# A nanobody against a phosphate ABC transporter substrate-binding protein

Our target is the substrate-binding protein of a phosphate ABC transporter from an uncultured Pseudoteredinibacter species. The site we are looking at is mostly helical, with a little neighbouring loop, and our binder is a nanobody of 117 residues.

Here is the target: MFKKLSLIAATIAAFSSSACFADLAVITHPSASINASKAEVSALFLGKSKSLGGQKLTPIDQEEGSPSRDQFYQLLSNKNPSQLNAYWARIVFTGKGQPPKALMDDSEVKEFVASNTDSIAYIDSGEVDDSVKVIMTVK

And here is the starting nanobody: EVQLVESGGGLVQTGGSLRLSCTASGSISRYIAMGWYRQVPGTQYELVAGILSPDNTFYEDSVKGRFTISRDNAKNTLYLQMNSLKPEDTGMYYCAGLGFDLKIDSWGQGTQVTVSS

The two are predicted to dock like this:
Amino acid sequence: MFKKLSLIAATIAAFSSSACFADLAVITHPSASINASKAEVSALFLGKSKSLGGQKLTPIDQEEGSPSRDQFYQLLSNKNPSQLNAYWARIVFTGKGQPPKALMDDSEVKEFVASNTDSIAYIDSGEVDDSVKVIMTVK
Amino acid sequence: EVQLVESGGGLVQTGGSLRLSCTASGSISRYIAMGWYRQVPGTQYELVAGILSPDNTFYEDSVKGRFTISRDNAKNTLYLQMNSLKPEDTGMYYCAGLGFDLKIDSWGQGTQVTVSS
């Protein structure tokens, strides 16, 4: 019964990795060659610009309620969901733009970006694989 | 389906006032924002005023200080108080609601405002 002491120690070590939800990856198609600041990425997703590093990129958002969406806009733009909605409400009402196309979650935006050379999105860093290129990590 | 009906337009002299009302057939709390648009003859539609909350309003530059937008959720009504009216304010005024999906999903039929010199 007490040969399980080594399993308890392994279980404790597994709990030390709980900080992974703080990191986001900004992703593009593997063929892209983009160098950009956080401010430039924020401007693109807020519709303040249409290009990044001299290349036209289409920002792909996630649907409302996505944890990655809330984290992205808080970290890059200092906007909570209510503030983001107010920002876009003003832009839409004044005819000055539209919010980015939104897909359901990390998995859907990753799949879209992997198949579309002119797109950019954000996902949890733990969801990154070889199908996409990371242009920055945000903490 | 929510219907929006504008009222309160009419003919008024320069310097006069009008209060527009927009009454909804259902709850206006479904809208993240509401606004007034106008079409002046020979021009595109333009936003005149918008409201998200009592403390979050915005106005087209030419109406700032003269027009006041307000919203009464209990009465399902949006208002536009228009003071110091000018002939340039003449046009058809439309009420609109912006849903939480950030799409304008309701428009009224409009109410005519005519400002004589």
């Amino acid at each position: 019964m007490f040969k399980k002491l080594s399993l308890i120690a392994a279980t404790i070590a597994a709990f030390s990795s709980s900080a992974c939800f703080a990191d986001l990856a900004v992703i593009t198609h593997p063929s892209a060659s983009i160098n950009a600041s956080k401010a430039e990425v924020s401007a693109l997703f807020l519709g303040k610009s249409k290009s990044l590093g001299g290349q036209k990129l289409t920002p792909i958002d996630q649907e409302e309620g996505s944890p990655s969406r809330d984290q992205f806009y808080q970290l890059l733009s200092n906007k909570n969901p209510s503030q983001l909605n107010a920002y876009w409400a003003r832009i839409v009402f004044t005819g000055k733009g539209q919010p980015p196309k939104a897909l359901m979650d990390d998995s859907e935006v990753k799949e879209f970006v992997a198949s579309n050379t002119d797109s950019i999105a954000y996902i949890d860093s733990g969801e990154v694989d070889d199908s996409v290129k990371v242009i920055m990590t945000v903490k | 389906e929510v219907q929006l009906v504008e009222s309160g337009g009419g003919l008024v002299q320069t310097g006069g006032s009008l209060r527009l009302s927009c009454t909804a057939s259902g709850s206006i709390s479904r809208y993240i924002a509401m606004g007034w648009y106008r079409q002046v003859p020979g021009t595109q539609y333009e936003l005149v005023a918008g409201i998200l909350s009592p403390d979050n309003t915005f106005y087209e530059d030419s109406v700032k200080g003269r027009f006041t937008i307000s919203r009464d959720n209990a009465k399902n009504t949006l208002y536009l108080q228009m003071n110091s009216l000018k002939p340039e304010d003449t046009g058809m005024y439309y009420c609109a609601g912006l849903g939480f999906d950030l799409k304008i999903d309701s428009w009224g039929q409009g109410t005519q405002v005519t400002v004589s010199s």

Every structure and every verdict on binding that follows is computed, and none is measured. Residues are numbered sequentially along each chain, not by an antibody scheme.

In the starting model, the nanobody covers the target from Asn85 to Thr94 and reaches Pro99. Binder residues Ala33, Tyr37, Leu47, Phe58, Leu98 and Ile104 gather around target Phe93, and Tyr37 also forms a hydrogen bond to its backbone. Each variant is built on the running best and compared with it, beginning with this design.

## CDR2 and CDR3 along the target helix

We begin with L52Y/A96T/L98R, which is predicted to be severely damaging. In the starting binder, Leu52 of CDR2 rests on target Ala86. In CDR3, Ala96 grazes target Phe93, and Leu98 lies against target Ala89 and Phe93. The variant cannot be placed reliably, so we have no new contacts to read. A charged arginine on that nonpolar patch is a plausible culprit, but the three mutations arrive together and we cannot separate them.

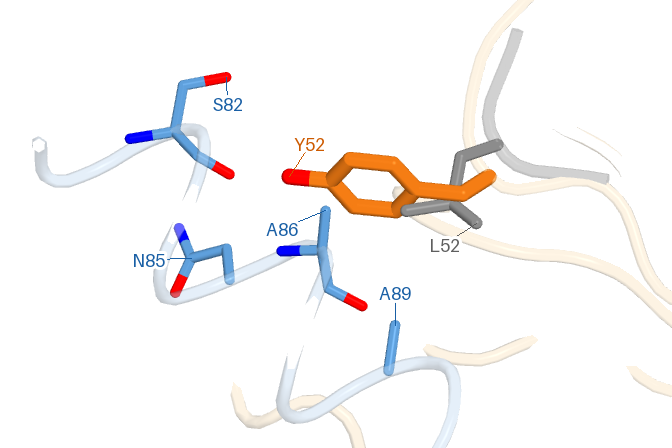
L52Y is laid onto the earlier design's pose near target Ser82, Asn85, Ala86 and Ala89, with the old side chain gray, the new one orange and target residues blue. These views use one predicted model apiece and draw its polar contacts as dashes; the discussion ignores those that don't recur across predictions.

Next comes F58D, in CDR2, and predicted affinity falls. The binder's phenylalanine sits against target Arg90 and Phe93, while the aspartate version has no dependable pose. You might think an acid would suit a nearby arginine. But arginine also offers a hydrocarbon stem to pack against, and a short, charged side chain probably gives up that contact while costing more to strip of water.

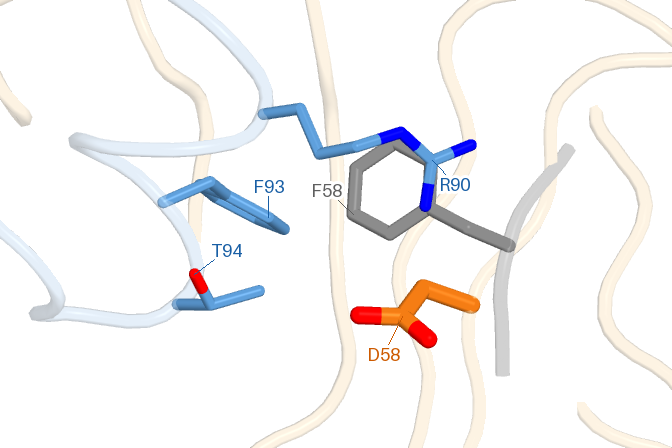
F58D is shown with target Arg90, Phe93 and Thr94.

With L102A, in CDR3, we get what is expected to be a much weaker binder. The leucine spans target Trp88 and Pro99, linking the helix to the loop beside it. Cut it back to a methyl group and no convincing complex emerges. The likely reading is that this position needs enough nonpolar bulk to reach those rings.

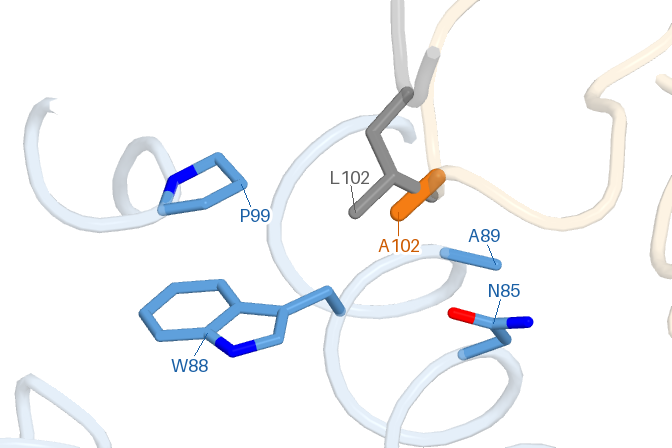
L102A is shown with target Asn85, Trp88, Ala89 and Pro99.

In the same loop, L98N is predicted to destabilize the complex greatly. Leucine covers target Ala89 and Phe93, and with asparagine the binding geometry is uncertain. The two side chains are broadly alike in shape, which points to polarity as the trouble here. An amide needs hydrogen-bond partners, and a methyl group and a phenyl ring offer it very little.

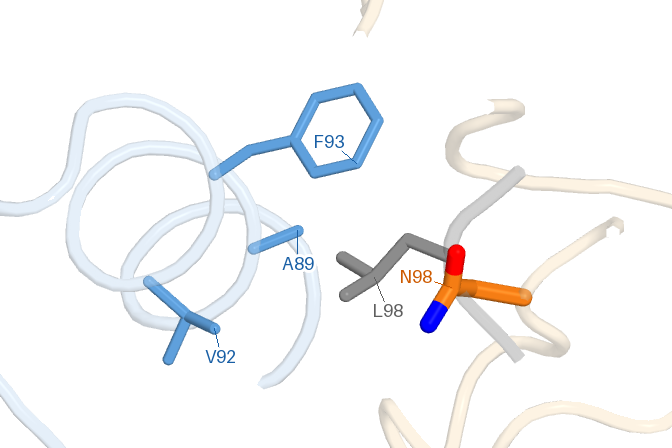
L98N appears beside target Ala89, Val92 and Phe93.

Back in CDR2, F58L is predicted to be tolerated, coming out about level with the running best. The leucine keeps the contact with target Arg90 and lets go of target Phe93. So an aromatic ring seems dispensable here, and the comparison with aspartate suggests that nonpolar character matters more. With no clear gain, we keep the binder's Phe58.

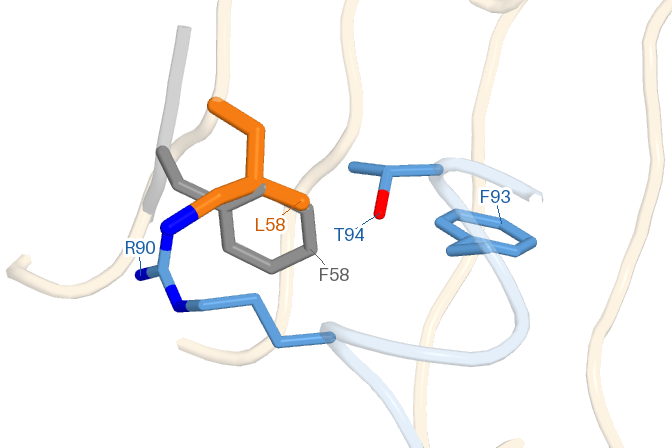
F58L appears beside target Arg90, Phe93 and Thr94.

Now take L98Y, in CDR3. Predicted affinity falls steeply. Where leucine meets target Ala89 and Phe93, tyrosine leaves us without a trustworthy pose. Aromatic rings often pack well together, but they need room, and this long, rigid side chain with its polar tip may simply not fit.

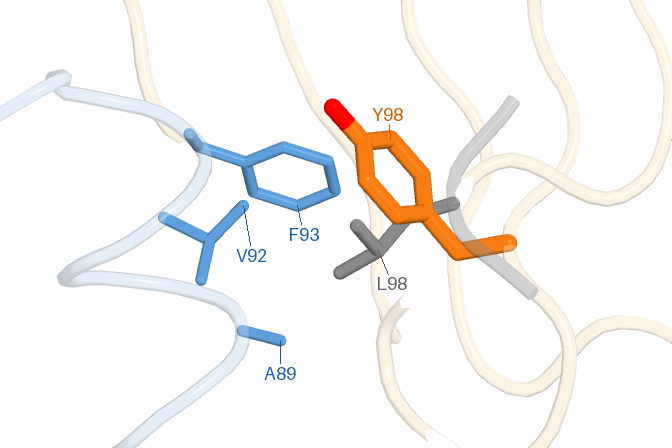
L98Y is drawn with target Ala89, Val92 and Phe93.

The combination F58L/L98W/F100W is predicted to be very damaging. Beforehand, binder Phe58 touches target Arg90 and Phe93, Leu98 touches target Ala89 and Phe93, and Phe100 only brushes target Glu64. Afterwards, the interface is unresolved. Since F58L alone is tolerated in the predictions, suspicion falls on the bulky tryptophans, though we cannot say which one.

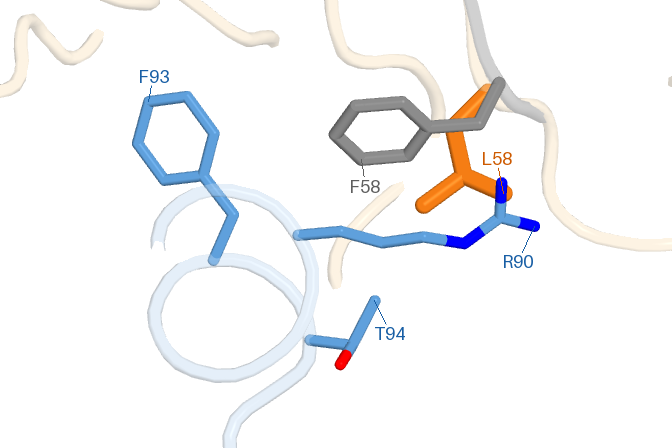
F58L is laid onto the earlier design's pose, with target Arg90, Phe93 and Thr94.

## CDR1 and its neighbouring loops

We turn to A33L, in CDR1, and predicted affinity rises sharply. Alanine reaches only target Phe93, whereas leucine lies across both Ala89 and Phe93, a helical turn apart. The longer side chain plausibly fills space that alanine leaves empty.

Notice that the neighbours adjust as well. Binder Ile32 gains target Ala89 and binder Ala96 settles against target Phe93, while binder Leu98 and Ile104 lose their packing on that ring. A favorable mutation can therefore cost some contacts as it makes others. We carry A33L forward in the new running best.

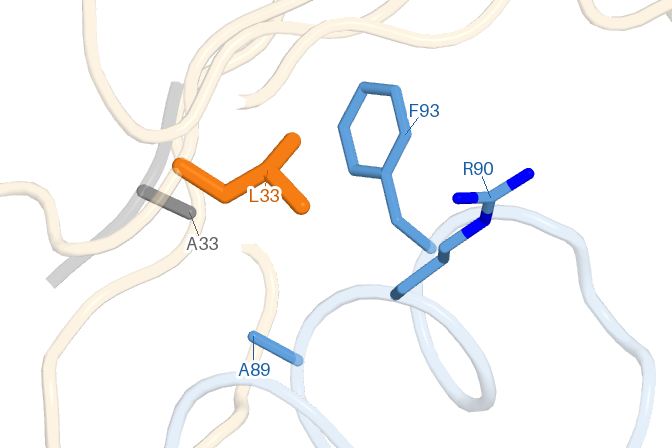
A33L is shown with target Ala89, Arg90 and Phe93.

On that background, L52I/F100Y/L102I is predicted to be advantageous. At binder position 52, isoleucine rests on target Ala86 just as leucine does. At position 100, phenylalanine has no steady partner, and tyrosine only skims target Glu64 and Asn85. The most visible change is at position 102: leucine, which in this background touches target Trp88 and Ala89, gives way to an isoleucine against Asn85, Trp88, Val92 and Pro99.

Meanwhile, binder Leu98 picks up target Val92, and both it and binder Ile104 return to target Phe93. Better seating of CDR3 is a reasonable inference, but no single mutation can claim the credit. All three join A33L in the running best.

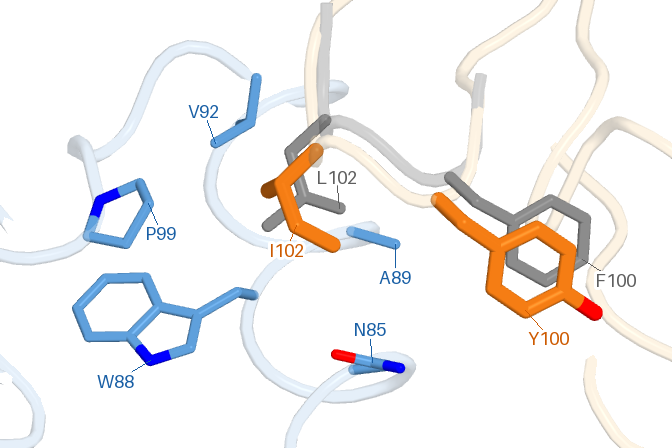
L102I and F100Y are shown with target Asn85, Trp88, Ala89, Val92 and Pro99.

Then we have G35T, in CDR1, which is predicted to destabilize the complex severely. The binder's Gly35 is only just in contact with target Phe93, and the threonine variant finds no reliable pose. A faint contact need not mean spare room. Glycine may suit this spot because having no side chain leaves space for the target's ring and the binder residues around it.

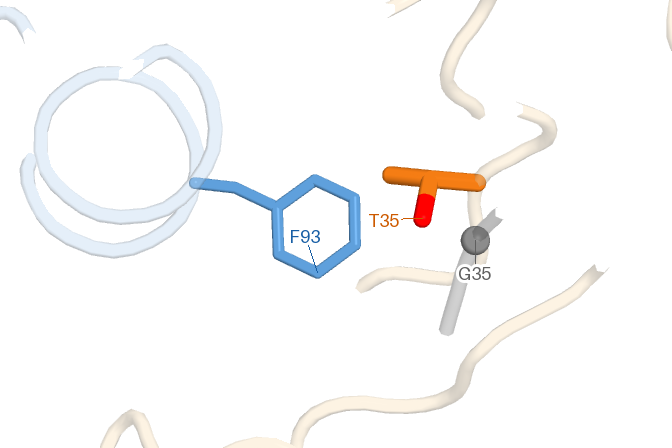
G35T appears beside target Phe93.

L33R/N56D/Y100D is expected to be a far weaker binder. In the running best, Leu33 covers target Ala89 and Phe93, Asn56 of CDR2 grazes target Arg90, and Tyr100 lightly meets target Glu64 and Asn85. The model cannot settle on a placement for the variant. Burying a charge at position 33 could be costly, and so could bringing an acid near target Glu64, but their effects are mixed together here.

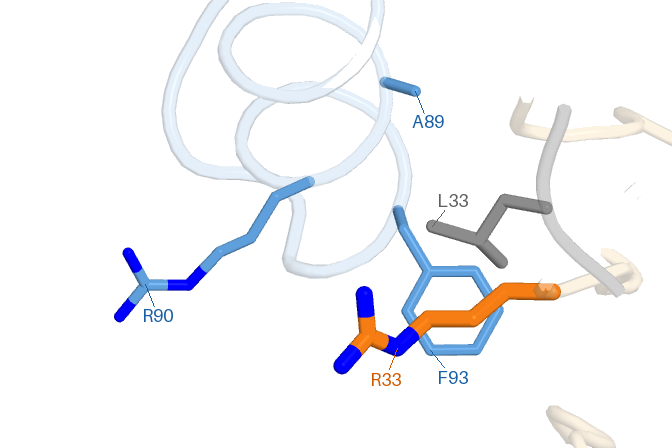
L33R is drawn with target Ala89, Arg90 and Phe93.

## The surface facing Trp88, Val92 and Phe93 of the target

With L98F, in CDR3, predicted affinity falls a long way. The binder's leucine now lies against target Ala89, Val92 and Phe93, and phenylalanine yields no credible pose. This helps us interpret the tyrosine variant, although the background differs. Phenylalanine has no hydroxyl and still fares badly, so being hydrophobic is apparently not enough. The position seems to need leucine's size and shape too.

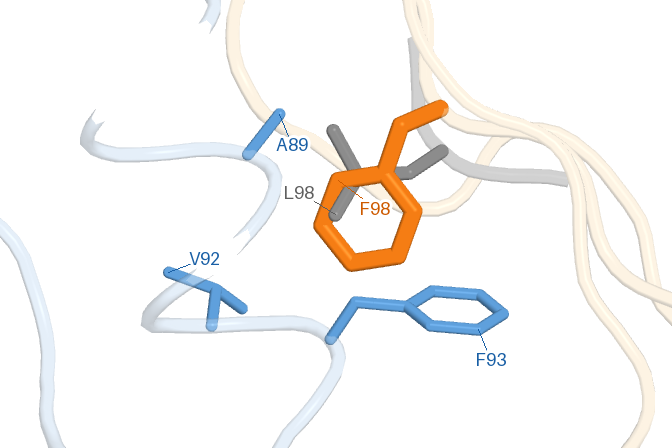
L98F is shown with target Ala89, Val92 and Phe93.

Consider F58S/Y100L/I102V, which is predicted to be highly damaging. Before the change, binder Phe58 meets target Arg90, Phe93 and Thr94, Tyr100 skims target Glu64 and Asn85, and Ile102 nestles among target Asn85, Trp88, Val92 and Pro99. We have no secure contacts for the variant. Serine and valine both remove nonpolar surface from packed positions, which could explain the result, but neither is tested alone.

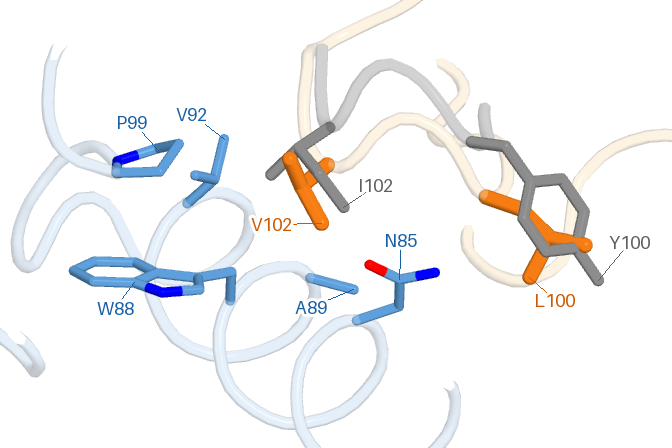
I102V and Y100L appear with target Asn85, Trp88, Ala89, Val92 and Pro99.

In CDR1, L33I gives what is expected to be a much weaker binder. Yet isoleucine touches the same target residues as leucine, Ala89 and Phe93, so the contacts do not explain the drop. One possibility is that branching right next to the backbone makes for a poorer fit. Whatever the cause, the predictions do not treat these two isomers as interchangeable.

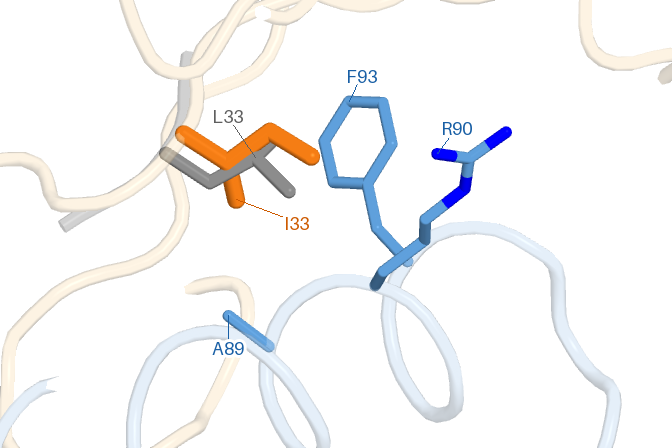
L33I is shown with target Ala89, Arg90 and Phe93.

For I104Y, in CDR3, predicted affinity falls sharply. The tyrosine keeps isoleucine's contact with target Phe93 and even adds a hydrogen bond to its backbone. But look at the neighbours. Binder Ala96 and Leu98 both lose their packing on that ring, and binder Ile102 trades target Pro99 for Ala89. The larger side chain seems to disturb the surrounding fit by more than a hydrogen bond can repay.

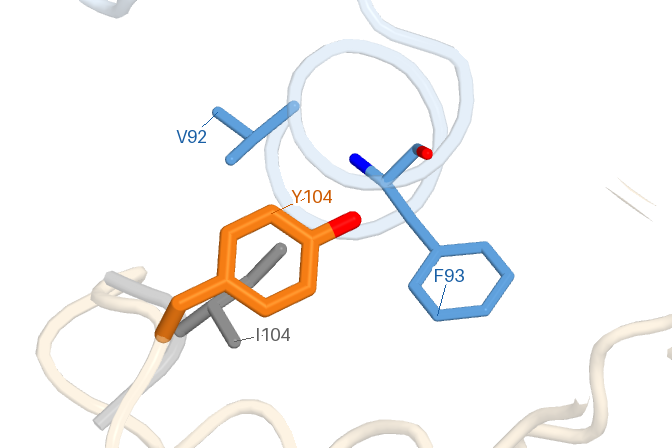
I104Y is drawn with target Val92 and Phe93.

Over in CDR1, G35F is predicted to destabilize the complex badly. Glycine's slight touch on target Phe93 gives way to a model with no dependable arrangement of the two proteins. Both a modest polar side chain and a large nonpolar one fare poorly here, which supports the idea that space is the limit.

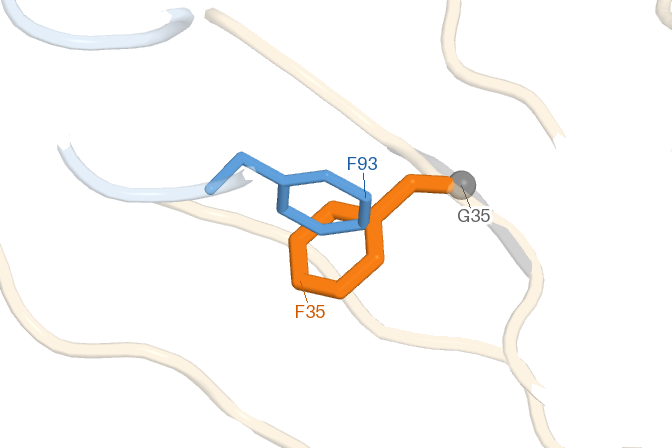
G35F is laid onto the earlier design's pose beside target Phe93.

The variant L33V/L98G/I102L is expected to be a far weaker binder. It alters the binder's Leu33 on target Ala89 and Phe93, its Leu98 on those residues and Val92, and its Ile102 on the patch around target Trp88. No clear pose results. Shortening position 33 and removing the side chain at 98 probably hollows out the interface. Leucine at 102 supports a pose in earlier designs, though its share here is unknown.

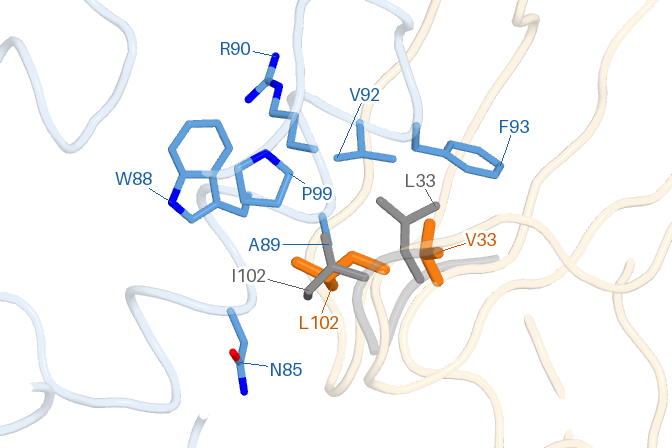
I102L and L33V are shown with target Asn85, Trp88, Ala89, Arg90, Val92, Phe93 and Pro99.

G35T/F58I/L98F is predicted to be severely damaging. All three original binder residues border target Phe93, the glycine only faintly, and their replacements cannot be located with confidence. G35T and L98F each cause a large predicted loss alone, so this result tells us little about isoleucine at position 58.

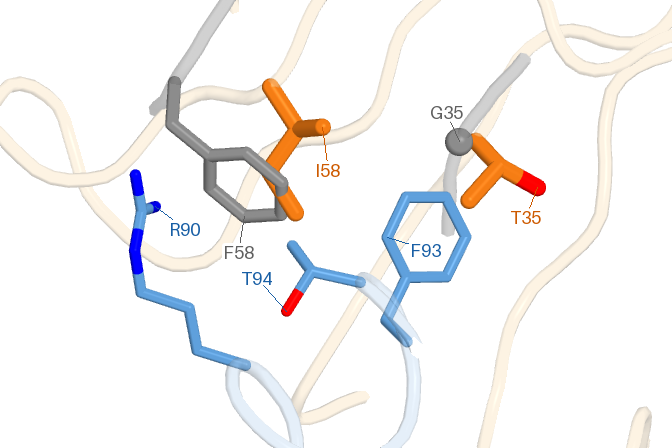
F58I and G35T appear with target Arg90, Phe93 and Thr94.

## The interface as a whole

The best design overall carries A33L/L52I/F100Y/L102I. It is expected to be a much stronger binder than the starting nanobody, although confidence in its modelled interface is only moderate.

Here is its sequence: EVQLVESGGGLVQTGGSLRLSCTASGSISRYILMGWYRQVPGTQYELVAGIISPDNTFYEDSVKGRFTISRDNAKNTLYLQMNSLKPEDTGMYYCAGLGYDIKIDSWGQGTQVTVSS

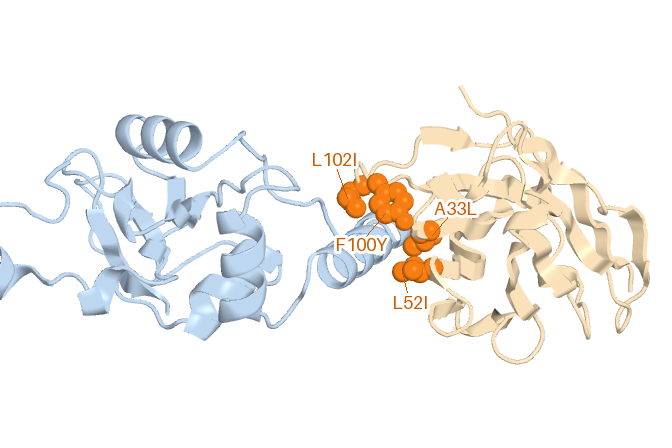
The whole final complex is shown with the target pale blue, the binder pale orange and the side chains that differ from the start as orange spheres.

So what does this target want from a binder? The predictions favor a close-fitting, largely nonpolar pocket around target Phe93, extending over Ala89 and Val92. On the binder, they favor leucine at position 33, well ahead of alanine or isoleucine, and leucine at 98, well ahead of asparagine, tyrosine or phenylalanine. They also favor glycine at 35, and isoleucine over tyrosine at 104. Binder Ala96 and the framework residues Tyr37 and Leu47 complete the modelled pocket, with Tyr37 hydrogen-bonded to the target's backbone, though no variant tests these individually.

Around that pocket, the predictions favor a nonpolar side chain at binder position 58, either phenylalanine or leucine, against target Arg90. At position 102 they favor a substantial aliphatic side chain reaching target Trp88 and Pro99, with isoleucine preferred as part of a set with the binder's Ile52 and Tyr100.

What they discourage is charge or polarity in place of nonpolar packing, trimming the side chains that reach the helix, and adding aromatic bulk at binder positions 35, 98 or 104. In these models, the shape of a hydrophobic side chain matters along with its chemistry, and a new contact has to be weighed against what its neighbours lose.